User: What is the target? Here are the two sequences.

Target: MSQQYLILAEPVEVEEEFKGSKFITLLFSIDSPQAFREQLDRIKSQYPSANHYCQAFVASIPGDNAVVGFSDDGEPAGSAGRPMLNVLTGANVGFCGVVSVRYFGGTKLGVGGLVRAYGSGVKLALSEANLLTREPTESITLQCSYSELGSVEHFCQKQQLVIENKQFAEQVVLRIKLPLSCIKSLCEQLQAIHPMAVKITRDTENS

Starting nanobody: DVQLVESGGGLVQPGGSLRLSCAASESISSSYYSAWYRQGPGEQRELVAVIPSDGETYYADSVKGRFTISRDNAKNMVYLLMSNLRPEDTAVYYCNRGGILPWGQGTQVTVSS

Model: It is a YigZ family protein from Shewanella, possibly just one domain of it. The structures and binding effects that follow are computed estimates that only experiments could confirm. Numbering runs sequentially along each chain, without an antibody scheme.

User: Where does the nanobody sit?

Model: It spans a surface of strands and loops and a neighboring helix. In CDR1, its Y32 rests on target I7 and F95, while its Y33 lies against target L8, A9 and S29. CDR2 covers target L132 and forms salt bridges, D54 to target R134 and E56 to target K177. CDR3 meets target S29 and the helix at Q39, R42 and I43.

User: Suppose the first round swaps in S31G/Y32I. Would that be an upgrade for binding?

Model: No, it is predicted to be a large downgrade. Binder S31 only grazes target D31, but Y32 sets its ring against target I7 and F95. Branched isoleucine may cover that greasy patch poorly, and glycine may loosen CDR1. No reliable pose emerges, so both ideas are inferences.

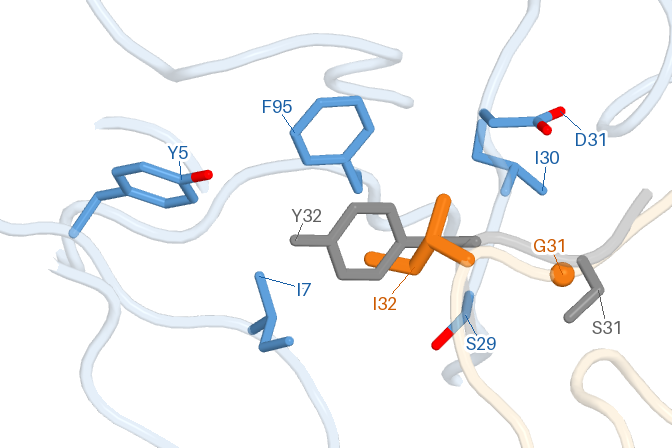
S31G/Y32I near target I7, D31 and F95, with old side chains gray, new ones orange and target residues blue. Each close-up shows one of several predicted models, with close polar atoms joined by dashes; only those that persist from model to model count as bonds in the text.

User: Verdict on Y33R/T57I?

Model: Strongly detrimental in the prediction, with no dependable pose. Binder Y33 lies against target L8, A9 and S29 and hydrogen-bonds to the backbone of A9 and E10. A long, charged arginine may fit badly there. T57 in CDR2 has no lasting contact, though its edit could still contribute.

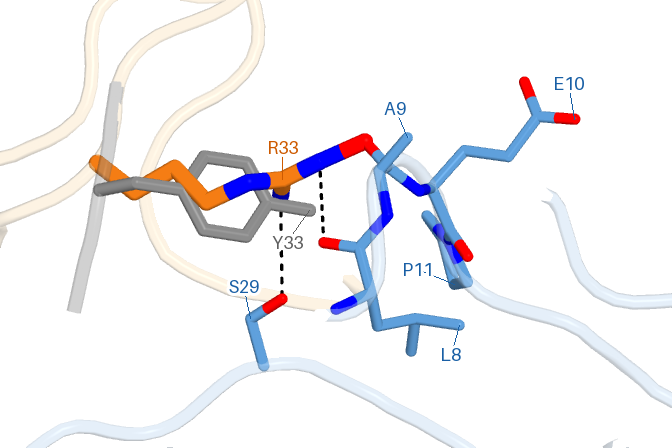
Y33R beside target L8, A9, E10 and S29.

User: If the S31N/Y32W/Y33F variant were made, would it lose grip?

Model: No, its modelled grip stays about the same. Binder N31 makes no steady contact, and W32 rests on target A35 and Q39 instead of I7 and F95. Lacking a hydroxyl, F33 gives up the backbone hydrogen bonds but still touches target A9 and S29. Gains and losses may cancel, and the starting nanobody remains the best design so far.

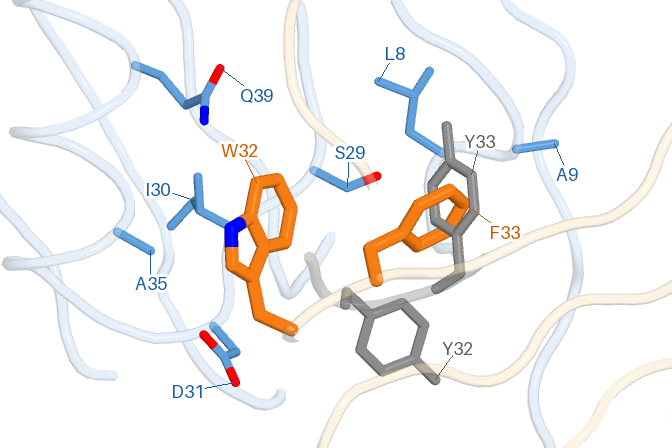
Y32W/Y33F with target A9, S29, A35 and Q39.

User: Y32P/G98L: good idea or bad idea?

Model: Bad idea, as predicted binding drops. The pose shifts, leaving binder P32 against target D31 and F95, while L98 in CDR3 hydrogen-bonds through its backbone to target S29. Binder Y33 leaves target L8 and A9 for Y5, I7 and F95. It seems to fill in for the missing ring at the cost of its own contacts.

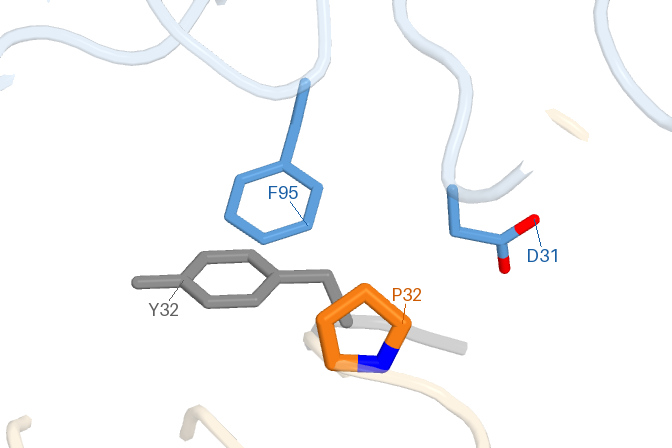
Y32P near target D31 and F95, with the old binder laid onto the new pose.

User: Would swapping in S31R/G99H be an upgrade?

Model: No, the computed result is a steep downgrade. Binder G99 hydrogen-bonds through its backbone to target S29, and a rigid histidine ring may be awkward there. Arginine at binder position 31 could pair with target D31 in principle, but there is no trustworthy pose to show it.

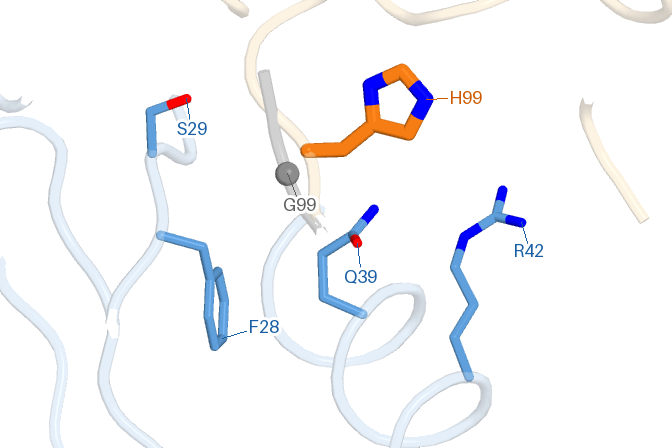
G99H near target S29, Q39 and R42, with the variant laid onto the earlier design's pose.

User: What is the verdict on S30K/S31Y/E56N?

Model: Very detrimental to expected binding, and the placement becomes uncertain. Binder S30 hydrogen-bonds to target Q39, and E56 pairs with target K177. Neutral asparagine cannot keep that salt bridge, and the small CDR1 serines both become bulky. Any of these changes could be responsible.

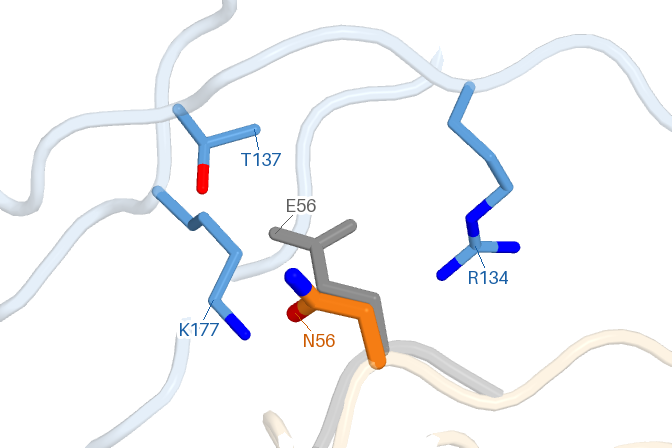
E56N near target R134 and K177, with the variant laid onto the earlier design's pose.

User: Would S30F/Y32L lose grip on the target?

Model: Yes, its predicted grip loosens sharply, leaving no convincing pose. Phenylalanine cannot reproduce the side-chain hydrogen bond a serine offers target Q39. Leucine is hydrophobic but lacks the broad, flat face that binder Y32 presents to target I7 and F95, so shape may matter here.

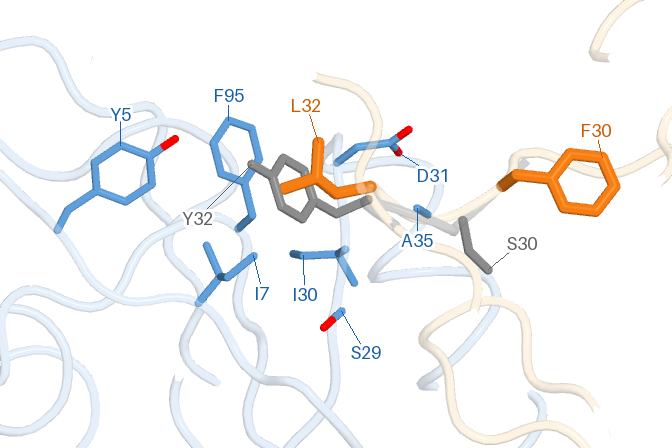
S30F/Y32L with target I7, D31, A35 and F95.

User: Is S30K/Y32H/P52Q a good idea or a bad one?

Model: A bad one, with a large fall in predicted binding. The edits alter binder residues touching target Q39, the I7 and F95 patch, and R134, respectively. Histidine is aromatic but smaller and more polar than tyrosine, and replacing proline may relax CDR2. Without a credible pose, the cause stays open.

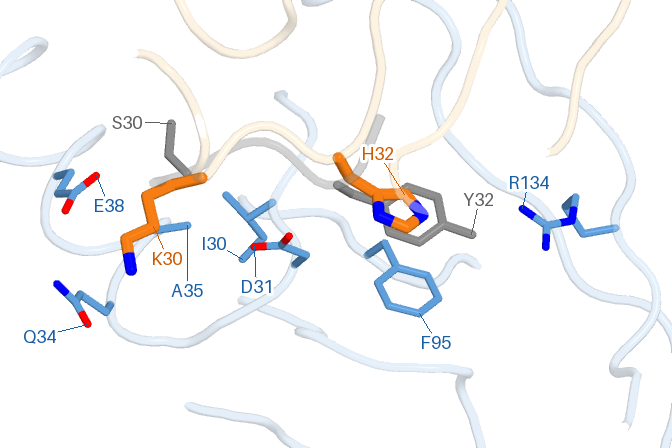
S30K/Y32H near target D31, A35, E38 and F95.

User: Suppose S30D/E56R goes in. An upgrade?

Model: No, a major modelled downgrade, and the complex is poorly defined. Binder E56 offers a negative charge beside target R134 and K177, so arginine would probably be repelled. Aspartate at binder position 30 may also be unwelcome near target D31 and E38.

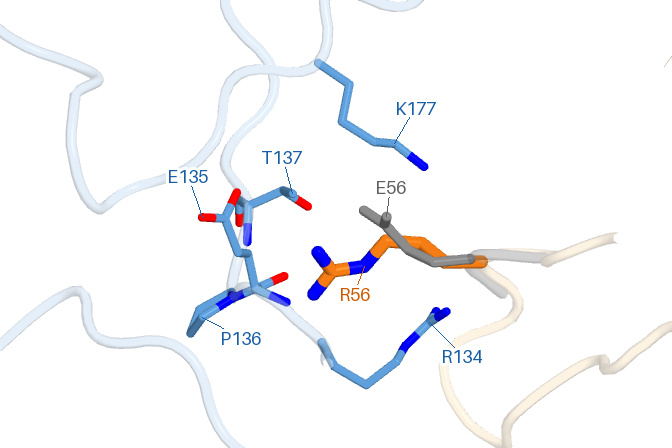
E56R near target R134 and K177, with the variant laid onto the earlier design's pose.

User: Verdict on Y32H/E56S/Y58R?

Model: Heavily detrimental, by the prediction. Binder Y32 loses its large ring, E56 loses the charge that pairs with target K177, and Y58 becomes a charged residue next to hydrophobic target L132. Each is a plausible cost, but no clear pose is available to separate them.

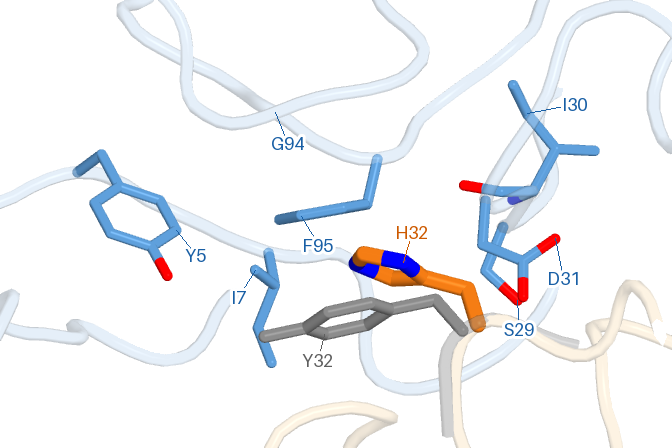
Y32H near target I7 and F95, with the variant laid onto the earlier design's pose.

User: If Y32F/G99M were made, would it lose grip?

Model: No, its grip is predicted to tighten, making it the best design so far. Binder F32 keeps the ring on target I7 and F95 and adds a backbone hydrogen bond to target S29. M99 gives up glycine's bonds to S29 and lies against target Q39 and R42, where a flexible, uncharged chain may suit their long side chains. Nearby, binder I100 gains a backbone hydrogen bond to target Q46 and leaves I43, while binder L101 leaves target R42. Both edits carry forward, and neither can take sole credit.

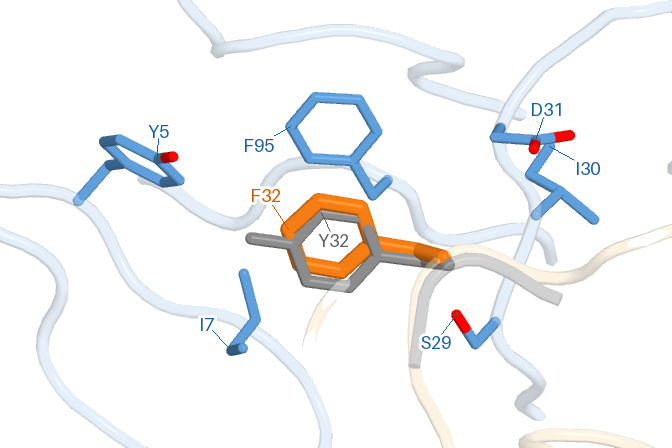
Y32F with target I7, S29 and F95.

User: On top of that, is S30V/F32Y/A35G a good idea?

Model: Yes, computed affinity rises, and this becomes the best design so far. The restored binder Y32 stays on target I7 and F95, trading the backbone bond to target S29 for a hydrogen bond to R134, which may help anchor it. Binder S30, by now bonded to target D31, becomes a valine that only brushes it. Binder G35 loses alanine's faint touch on target A9, and E56 loses its backbone bond to target R134. With these losses, the contacts don't fully explain the gain.

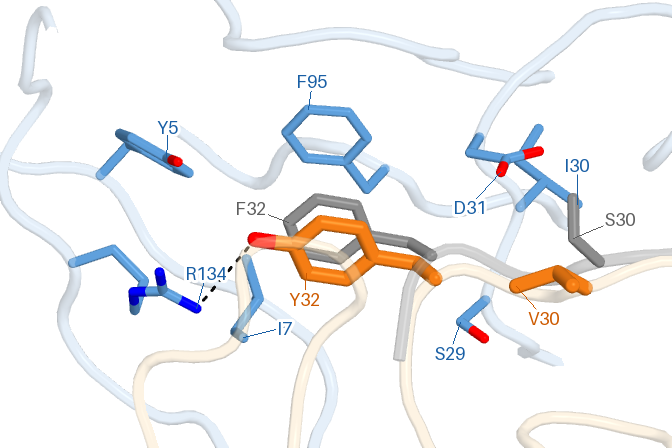
S30V/F32Y with target I7, D31, F95 and R134.

User: Would Y32L/M99H be an upgrade on that design?

Model: No, a predicted downgrade. Binder L32 keeps target F95 but loses I7 and the bond to R134. H99 keeps target Q39 but loses R42, and binder G98 drops its backbone bond to Q39. Binder L47 gains a contact with target N130, apparently too little to offset the thinner coverage.

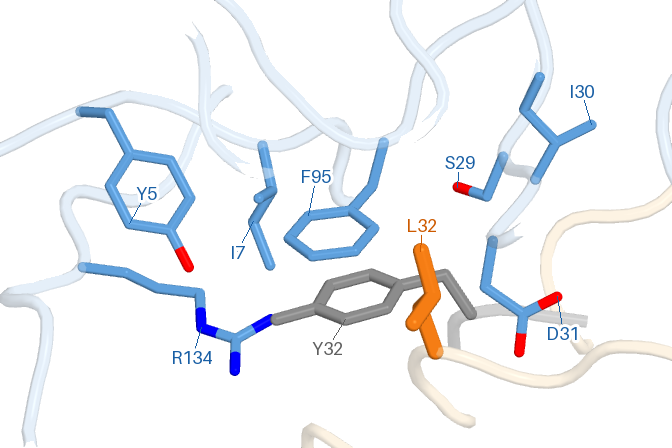
Y32L beside target I7, F95 and R134.

User: Your verdict on I28P/Y32E?

Model: Severely detrimental to modelled binding. Binder E32 touches only target F95, losing I7 and the bond to R134, and a charge is probably costly against that greasy surface. P28 loses isoleucine's glancing contact with target R42 and may also distort CDR1.

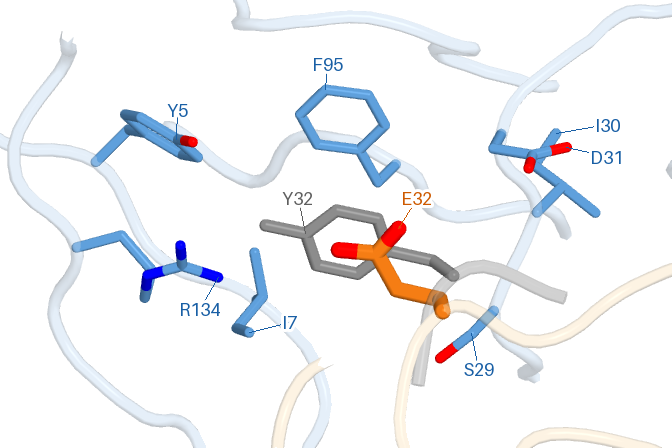
Y32E beside target I7, F95 and R134.

User: Would the Y33N/P52S variant lose grip?

Model: No, its expected grip tightens, so it replaces the best design so far. Binder Y33 lies along target L8, A9, E10 and S29. The smaller N33 keeps S29, bonding to it through its own backbone, and also hydrogen-bonds to the backbone of target L8. S52 only skims target R134, where proline sat snugly. Binder Y32 leaves target I7, F95 and R134, but binder S31 gains backbone and side-chain bonds to target D31, and E56 regains its salt bridge with K177. The paired edits may let CDR1 settle closer to the target's backbone.

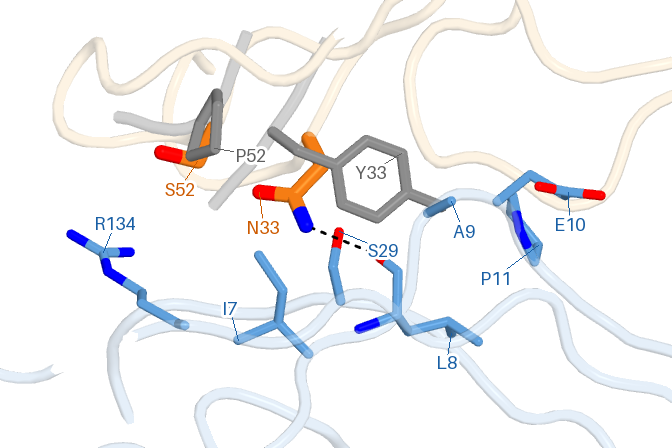
Y33N/P52S with target L8, A9, S29 and R134.

User: Which design is best overall?

Model: That last one, which is predicted to bind far better than the start. It carries S30V/Y33N/A35G/P52S/G99M, with position 32 back to tyrosine. In its confidently modelled interface, binder Y32 rests on target I30, A35 and Q39 and hydrogen-bonds to E38, while binder Y58 covers target I7 and L132.

Final nanobody: DVQLVESGGGLVQPGGSLRLSCAASESISVSYNSGWYRQGPGEQRELVAVISSDGETYYADSVKGRFTISRDNAKNMVYLLMSNLRPEDTAVYYCNRGMILPWGQGTQVTVSS

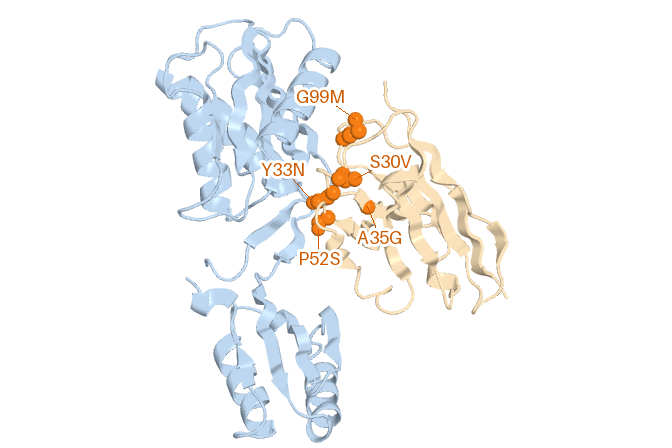
The whole final complex, with the target pale blue, the binder pale orange and side chains that differ from the start as orange spheres.

User: So what does this target want from a binder?

Model: In CDR1, the predictions favor a large aromatic at binder position 32: tyrosine or phenylalanine, with tryptophan apparently tolerated. They also favor small polar residues, S31 for target D31 and N33 for target L8 and S29.

In CDR2, they favor acidic D54 and E56 facing target R134 and K177, and hydrophobic V50 and Y58 over target L132. Binder framework residues Y37 and L47 add contacts around target A9. In CDR3, flexible M99 lies on target R42, hydrophobic I100 covers target P11 and L26, and the backbone bonds to target Q39 and Q46.

Predicted binding falls in variants with aliphatic residues, proline, histidine or glutamate at binder position 32, bulky or charged residues at 30, arginine at 33, histidine at 99, or no acid at 56. Those are the choices to avoid, though each comes alongside other edits, so its individual effect remains an inference.